The target is a TfoX N-terminal domain-containing protein, possibly a single domain of it.

Target sequence: MHSDPGLVARVRDHIGRTRGVSEKVMFGGVAFFLDGNIVAGVWHEDLIARLGPAAADALDEPHVRPFDITGRPMTNWVMVDPDGIDTQRQLADWLGRALAFVGTLPAKPLKPRRS

Starting minibinder sequence: SEEEELEAIAKIIETEEGRKAFVKKYAKILAKRYPDLIGVEENDSEEEIVEKVLDFLDQIAEMAYFISGDEELYYNFLRKLKEAIDEKLKE

Predicted starting complex, target first:
Amino acid sequence: MHSDPGLVARVRDHIGRTRGVSEKVMFGGVAFFLDGNIVAGVWHEDLIARLGPAAADALDEPHVRPFDITGRPMTNWVMVDPDGIDTQRQLADWLGRALAFVGTLPAKPLKPRRS
Amino acid sequence: SEEEELEAIAKIIETEEGRKAFVKKYAKILAKRYPDLIGVEENDSEEEIVEKVLDFLDQIAEMAYFISGDEELYYNFLRKLKEAIDEKLKE
Repeated sequence: MHSDPGLVARVRDHIGRTRGVSEKVMFGGVAFFLDGNIVAGVWHEDLIARLGPAAADALDEPHVRPFDITGRPMTNWVMVDPDGIDTQRQLADWLGRALAFVGTLPAKPLKPRRS
Repeated sequence: SEEEELEAIAKIIETEEGRKAFVKKYAKILAKRYPDLIGVEENDSEEEIVEKVLDFLDQIAEMAYFISGDEELYYNFLRKLKEAIDEKLKE
């Protein structure tokens, strides 16, 4: 596990009781889903947020950088370093933006998968 | 084309049989190149590494299902598999 357990717990506390939210360990981190669509993640000490088109403007905000752990920067996604999510208000704001975007996407039925 | 190559890789890893065959040839290369994404630790046994790479391939195969309208992430992971194939061909 390459994700900070404290940050994972903070994200879970904030959004984990929202109807339709689940979490899964993926790609060495923790991913959170809203109705079967990835909405956020934790990678080491950083928050990953799926913002859609709003990501372009968010990259101008402090402590924000492209999501590029896959080797190429991702459109529609950002990473936020610890200084950008230090307070609960900061974290809630990023998660709220991600939930707002992902909430516009079609819900996905559960797919049987081997784990 | 690159797209055709990536789709061929996607087809291979969509089945359990294809993932097992892929791991047989490429697990060591993948574990060396992407230990953080796969979750490989320094003291993992060969069996633990194989299991973790299988899980990694299963996660990639699952990814397009979870990222409605944003296939870029999926293709970036498929490119990592292609890089392992390309590296093996140089051996």

None of these binders has been made or tested, so every structure and every effect on binding is a computed prediction.

## Mutant 1

Q: What happens when the binder takes proline 35 to aspartate, leucine 37 to isoleucine and leucine 73 to arginine? Pro35 grazes the target's His2. Leu37 packs on its Trp43 and Ile69 and hydrogen-bonds to Gly28, backbone to backbone, while Leu73 rests on its Met74 and Trp77.

A: The mutant is predicted to bind much more weakly, so the starting design remains the running best. No reliable pose emerges. Putting charged arginine against a nonpolar patch is a plausible cause, but any of the mutations could contribute.

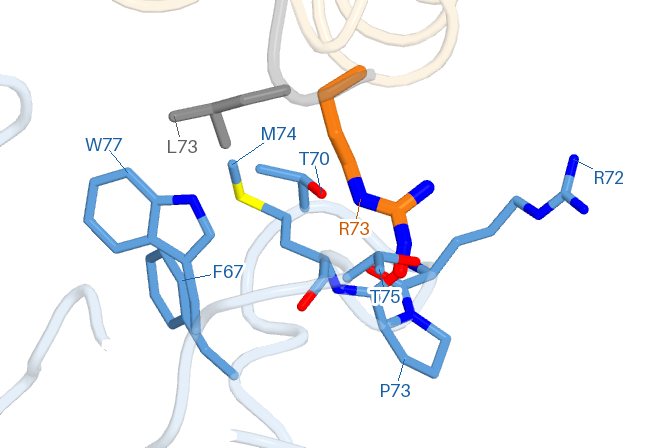
Leucine 73 to arginine near the target's Met74 and Trp77, with the old side chain gray, the new one orange and target residues blue. Only one of the repeated predictions is pictured each time, with dashes for its possible hydrogen bonds; the discussion ignores those that don't recur across predictions.

## Mutant 2

Q: Binder Ile67 lightly brushes the target's Ile38, Arg50 and Lys108, and Phe77 packs on its Phe27 and Thr70. What follows from isoleucine 67 to methionine with phenylalanine 77 to leucine?

A: Predicted binding is about the same, and neither mutation is kept. Met67 only skims Lys108, while Leu77 gives up Thr70 but holds Phe27. A smaller hydrophobic side chain seems adequate at 77 in this setting.

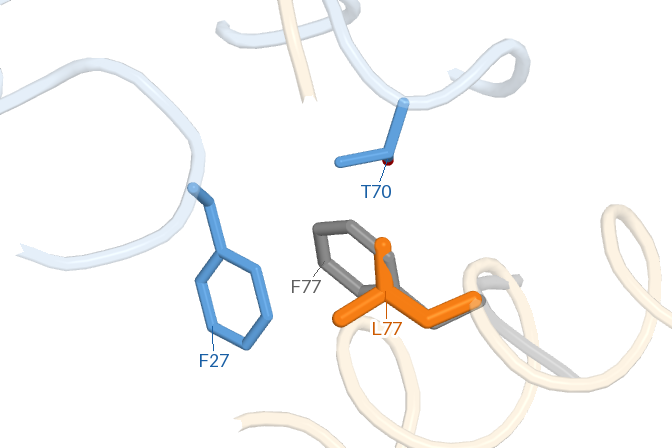
Phenylalanine 77 to leucine, with the target's Phe27 and Thr70.

## Mutant 3

Q: What do phenylalanine 66 to leucine and lysine 80 to leucine do? Binder Phe66 lies against the target's Phe33, and Lys80 packs on its Thr70 and hydrogen-bonds to that residue's backbone.

A: This pair is predicted to bind much more tightly and becomes the running best. Leu66 packs on the target's Lys24 and Leu110, and Leu80 stays on Thr70 without the hydrogen bond. Binder Ile67 now packs on the target's Ile38. The leucines may let the helices seat better, though their contributions cannot be separated.

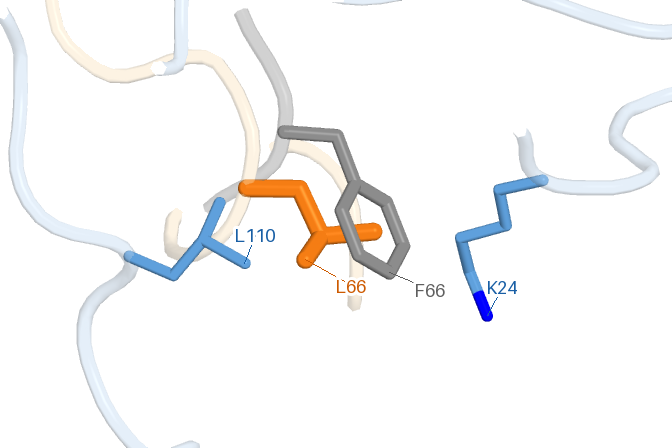
Phenylalanine 66 to leucine, with the target's Lys24 and Leu110 and the old binder laid onto the new pose.

## Mutant 4

Q: Binder Gln59 packs on the target's Met26 and Phe27 and hydrogen-bonds to the Phe27 backbone. Ser68 touches the target's Lys111 and bonds through its own backbone to Lys108. How does glutamine 59 to glutamate with serine 68 to aspartate fare?

A: Little changes in predicted binding, and the running best stands. Glu59 keeps glutamine's contacts, and Asp68 forms a salt bridge with the target's Arg50. Burying some of the charge on Glu59 might offset that gain.

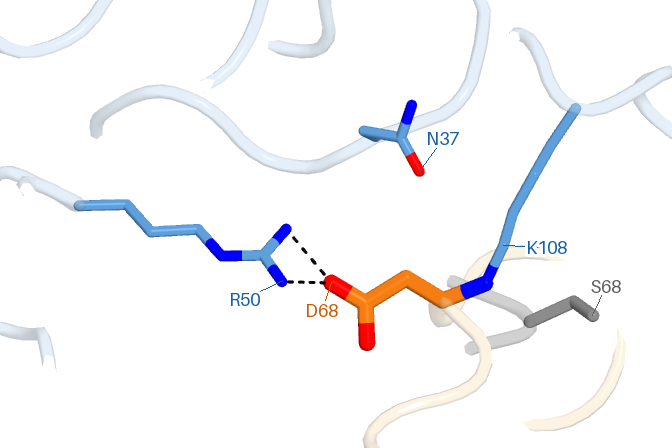
Serine 68 to aspartate, with the target's Asn37, Arg50 and Lys108 and the old binder laid onto the new pose.

## Mutant 5

Q: What if serine 68 to aspartate comes with alanine 64 to glycine instead? Binder Ser68 still meets the target's Lys108 and Lys111, and Ala64 has no lasting target contact.

A: The design is predicted to bind more tightly, and both mutations enter the running best. Asp68 now forms salt bridges with those lysines, while Gly64 stays clear of the target. An acid suits this basic stretch, but given mutant 4, glycine may matter too, perhaps by letting the helix end adjust.

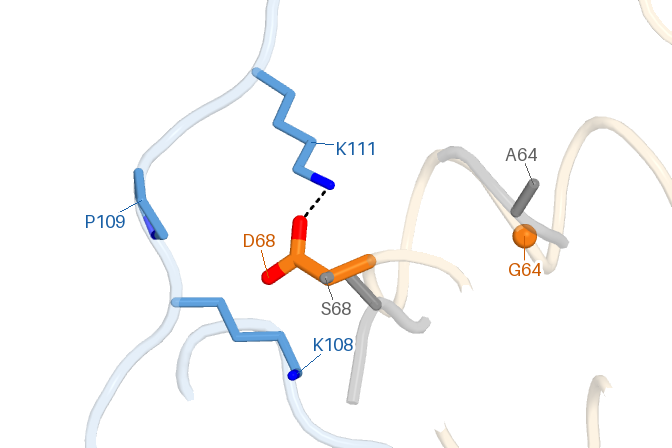
Serine 68 to aspartate and alanine 64 to glycine, with the target's Lys108, Pro109 and Lys111.

## Mutant 6

Q: What comes of aspartate 36 to glutamate, tyrosine 65 to histidine and leucine 80 to arginine? Binder Asp36 packs on the target's Trp43 and hydrogen-bonds to His44. Tyr65 lies along the target's Lys111, Pro112 and Arg114, with hydrogen bonds to Lys111 and Pro112, and Leu80 sits on its Thr70.

A: Predicted binding is far weaker, and the mutations are dropped. His65 retains only Arg114, Glu36 loses the hydrogen bond, and Arg80 bonds to the Thr70 backbone as lysine once did. Losing tyrosine's broad contact with the target's tail is one likely cost.

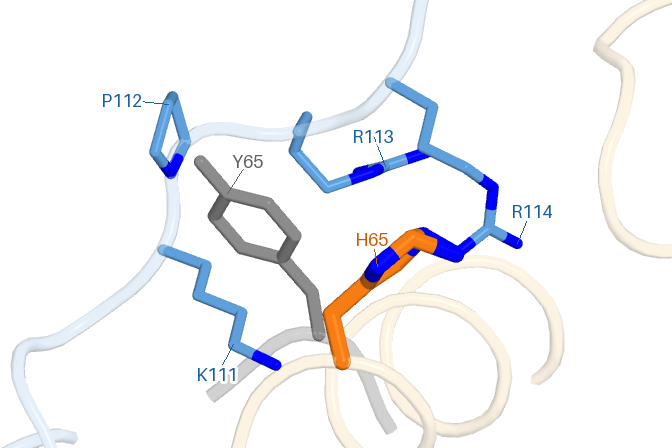
Tyrosine 65 to histidine, with the target's Lys111, Pro112, Arg113 and Arg114.

## Mutant 7

Q: Binder Glu62 packs against and forms salt bridges with the target's Lys24 and Arg114, and Glu72 touches its Met74. What is the effect of glutamate 62 to aspartate plus glutamate 72 to glutamine?

A: The mutant is expected to bind more weakly and is set aside. Asp62 pairs with Arg113 and Arg114 but no longer with Lys24, suggesting that glutamate's reach matters. Gln72 adds packing and a hydrogen bond at the target's Thr75, evidently too little to compensate.

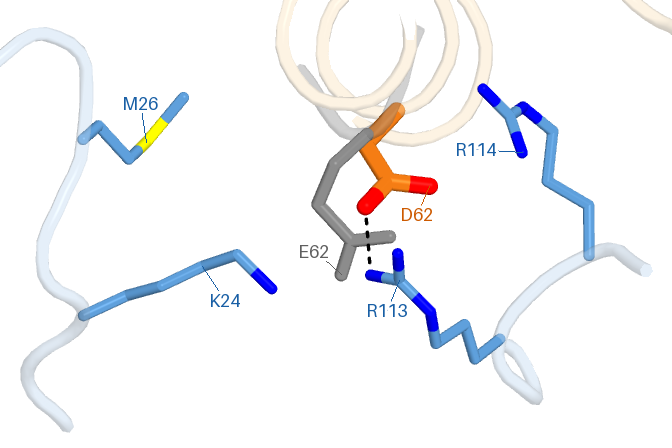
Glutamate 62 to aspartate, with the target's Lys24, Met26, Arg113 and Arg114.

## Mutant 8

Q: Binder Val23 makes no steady target contact, and Gly39 only grazes the target's His2. How do valine 23 to alanine and glycine 39 to alanine affect binding?

A: Binding is predicted to weaken, so the running best is unchanged. Neither alanine settles against the target, and their contacts do not explain the result. The binder's own core packing or loop shape may suffer.

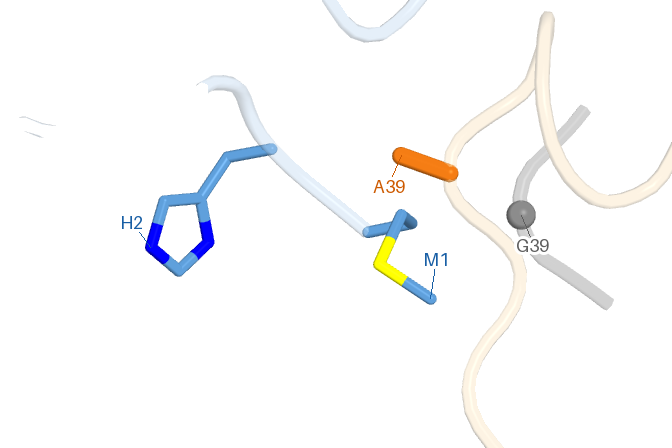
Glycine 39 to alanine, with the target's Met1 and His2.

## Mutant 9

Q: What results from phenylalanine 77 to leucine, leucine 80 to tyrosine and glutamate 83 to methionine? Binder Phe77 packs on the target's Phe27 and Thr70, Leu80 on Thr70, and Glu83 forms a salt bridge with its Arg72.

A: This combination is predicted to bind much more weakly and is discarded. Leu77 keeps its partners, Tyr80 hydrogen-bonds to the target's backbone from Ile69 to Gly71, and Met83 loses Arg72. Since mutant 2 tolerates Leu77, the bulk at 80 or the lost salt bridge seems more suspect.

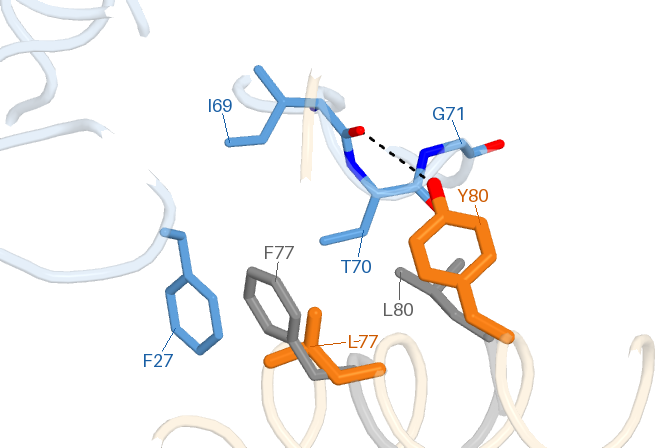
Phenylalanine 77 to leucine and leucine 80 to tyrosine, with the target's Phe27, Ile69, Thr70 and Gly71.

## Mutant 10

Q: Binder Glu71 forms salt bridges with the target's Arg50 and Lys108, as Glu83 does with its Arg72. What about glutamate 71 to lysine with glutamate 83 to aspartate?

A: Weaker binding is predicted, and neither mutation carries forward. Asp83 preserves its salt bridge, whereas Lys71 loses steady contact. Reversing the charge beside basic target residues is the likelier cause, even though binder Asp70 picks up Arg50.

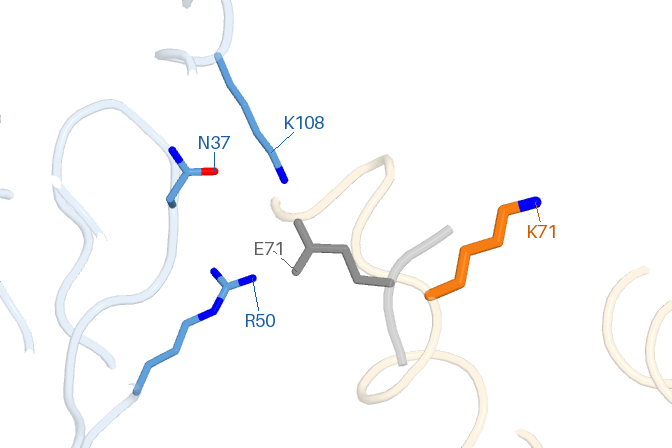
Glutamate 71 to lysine, with the target's Asn37, Arg50 and Lys108.

## Mutant 11

Q: How does the binder respond to aspartate 36 to isoleucine and aspartate 58 to asparagine? Asp36 meets the target's Trp43 and His44, and Asp58 holds its Arg114 by a salt bridge and a backbone hydrogen bond.

A: It is predicted to bind more weakly, leaving the running best in place. Ile36 keeps Trp43 but cannot hydrogen-bond to His44. Asn58 lets go of Arg114, and binder Glu62 loses its bridge to that arginine too, so the charge at 58 may help anchor the target's tail.

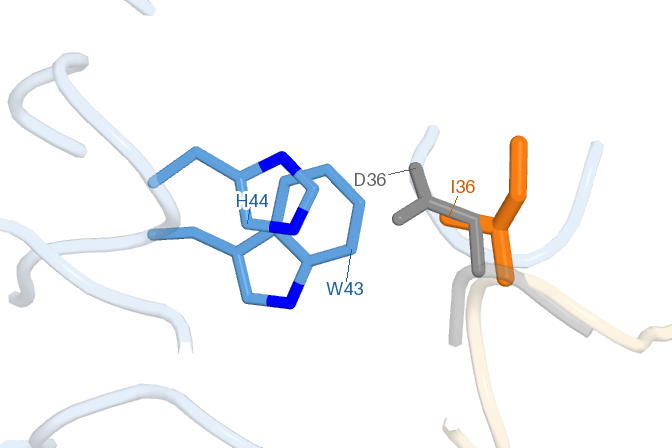
Aspartate 36 to isoleucine, with the target's Trp43 and His44.

## Mutant 12

Q: Binder Glu14 just reaches the target's Arg114, and Met63 packs on its Met26 and Phe27. What do glutamate 14 to tryptophan and methionine 63 to glutamine bring?

A: The mutant is modelled as binding far more weakly and is not kept. Trp14 remains peripheral, and Gln63 touches the same residues as methionine. Burying a polar amide against this hydrophobic pair is probably costly, though tryptophan may share the blame.

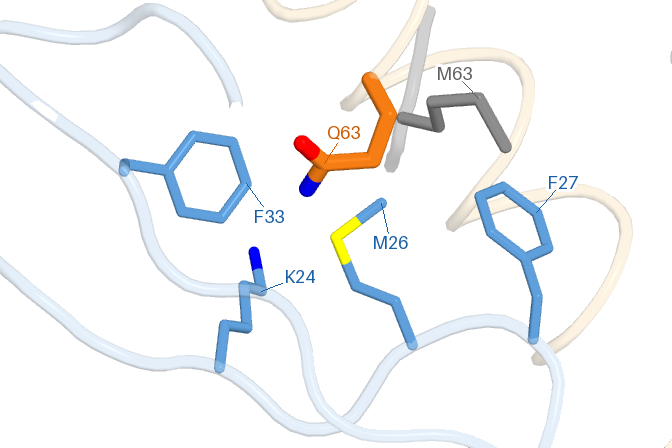
Methionine 63 to glutamine, with the target's Lys24, Met26, Phe27 and Phe33.

## Mutant 13

Q: What happens with glutamine 59 to leucine and asparagine 76 to isoleucine? Binder Gln59 packs on the target's Met26 and Phe27 and hydrogen-bonds to the Phe27 backbone, while Asn76 lies against its Thr70 and Arg72.

A: Predicted binding weakens sharply, and both mutations are dropped. The complex has no dependable pose from which to read contacts. Leucine's side chain cannot make the hydrogen bond that glutamine and glutamate both make, which may matter, but Ile76 is never tested separately.

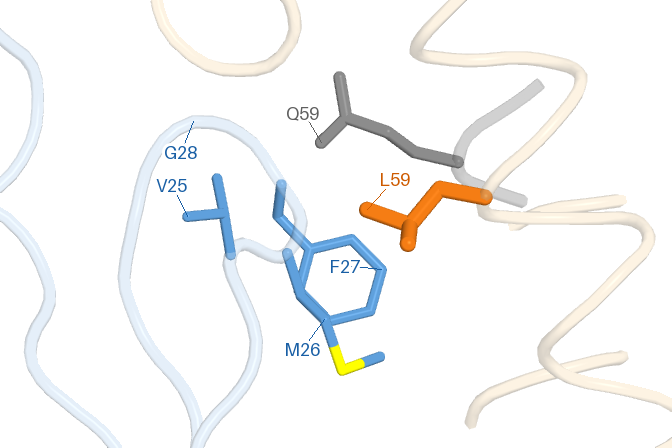
Glutamine 59 to leucine, with the target's Val25, Met26, Phe27 and Gly28.

## Mutant 14

Q: Binder Leu37 packs on the target's Trp43 and Ile69, and Asp68 pairs with its Lys108 and Lys111. How does leucine 37 to threonine with aspartate 68 to threonine fare?

A: With these mutations, the design is predicted to bind much more weakly, so the running best holds. Thr37 only brushes leucine's partners. Thr68 trades its salt bridges for hydrogen bonds to the target's Asn37 and Arg50. Lost hydrophobic packing and lost charge pairing could both contribute.

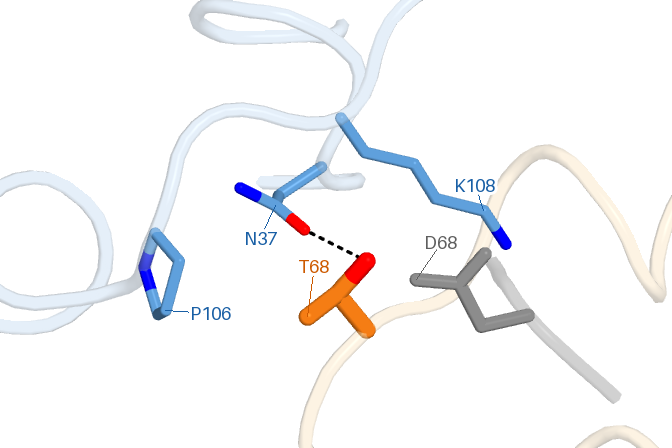
Aspartate 68 to threonine, with the target's Asn37, Pro106 and Lys108 and the old binder laid onto the new pose.

## Mutant 15

Q: What follows from methionine 63 to leucine, isoleucine 67 to leucine and leucine 89 to lysine? Binder Met63 packs on the target's Met26 and Phe27, Ile67 on its Ile38, and Leu89 has no steady target contact.

A: The mutant is predicted to bind more tightly and takes over as the running best. Leu63 and Leu67 keep the same partners, and Lys89 stays off the interface, so no new contact explains the gain. Leucine may fit more snugly, or the helices may be more stable.

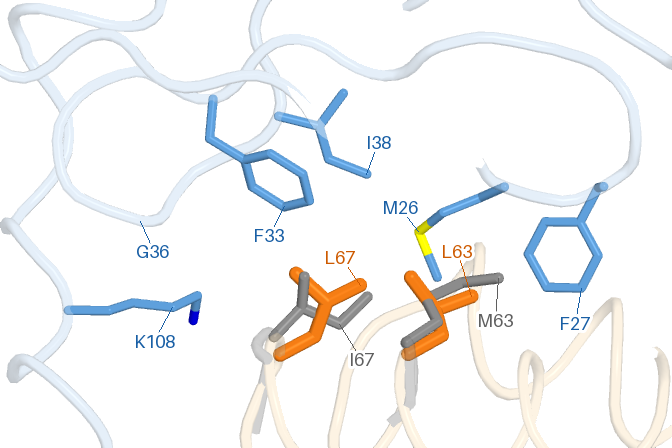
Isoleucine 67 to leucine and methionine 63 to leucine, with the target's Met26, Phe27, Phe33 and Ile38.

## Mutant 16

Q: What do tyrosine 65 to aspartate, glutamate 71 to histidine and phenylalanine 77 to methionine do? Binder Tyr65 covers the target's Lys111, Pro112 and Arg114, Glu71 pairs with its Lys108, and Phe77 packs on its Phe27 and Thr70.

A: Much weaker binding is predicted, and none is retained. Met77 keeps its contacts, but His71 loses Lys108. Asp65 swaps broad packing for a salt bridge with Arg114, while binder Asp58 and Glu62 lose theirs to that residue. As in mutant 6, the tail seems to favor tyrosine's large ring.

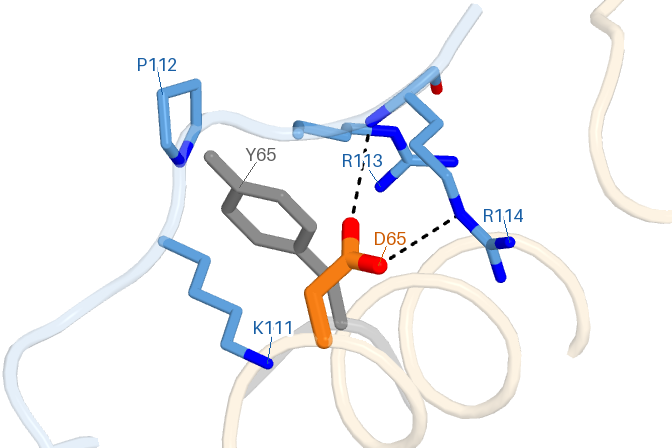
Tyrosine 65 to aspartate, with the target's Lys111, Pro112, Arg113 and Arg114.

## What the target wants

The best design overall is mutant 15, which also carries the mutations of mutants 3 and 5. It has a confidently modelled interface and is predicted to bind much more tightly than the starting design.

Final sequence: SEEEELEAIAKIIETEEGRKAFVKKYAKILAKRYPDLIGVEENDSEEEIVEKVLDFLDQIAELGYLLDGDEELYYNFLRLLKEAIDEKKKE

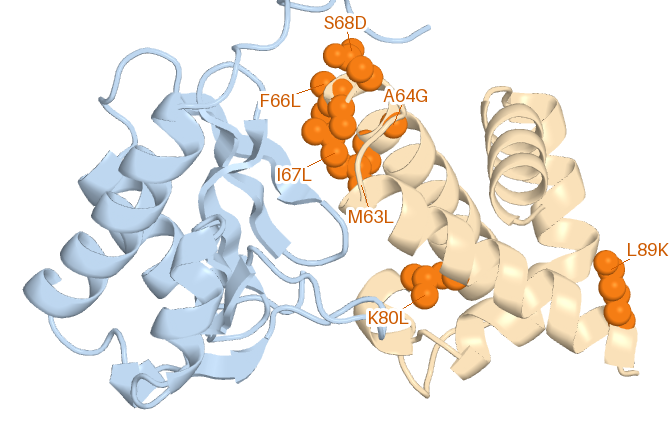
The whole final complex, with the target pale blue, the binder pale orange and side chains that differ from the start as orange spheres.

The predictions favor a hydrophobic center around the target's Met26 and Phe27, supplied by binder Phe56, Ile60, Leu63 and Phe77, with Gln59 hydrogen-bonding to the Phe27 backbone. Leucines at binder positions 37, 66, 67, 73 and 80 extend the packing to the target's Trp43, Phe33, Ile38, Met74 and Thr70, respectively.

Around this center, they favor acids facing the target's basic residues: Asp58 and Glu62 for Arg114, Glu62 also for Lys24, Asp68 and Glu71 for the lysines of the tail, and an acid at 83 for Arg72. Binder Tyr65 supplies a broad surface against that tail.

Because mutations always come in groups, individual preferences remain inferences. The predictions argue against polar or charged replacements at binder positions 37, 63, 73 and 80, a smaller residue at 65, a shorter acid at 62, a purely hydrophobic side chain at 59, and removing the rim's negative charges. An added hydrogen bond or salt bridge does not by itself signal tighter predicted binding.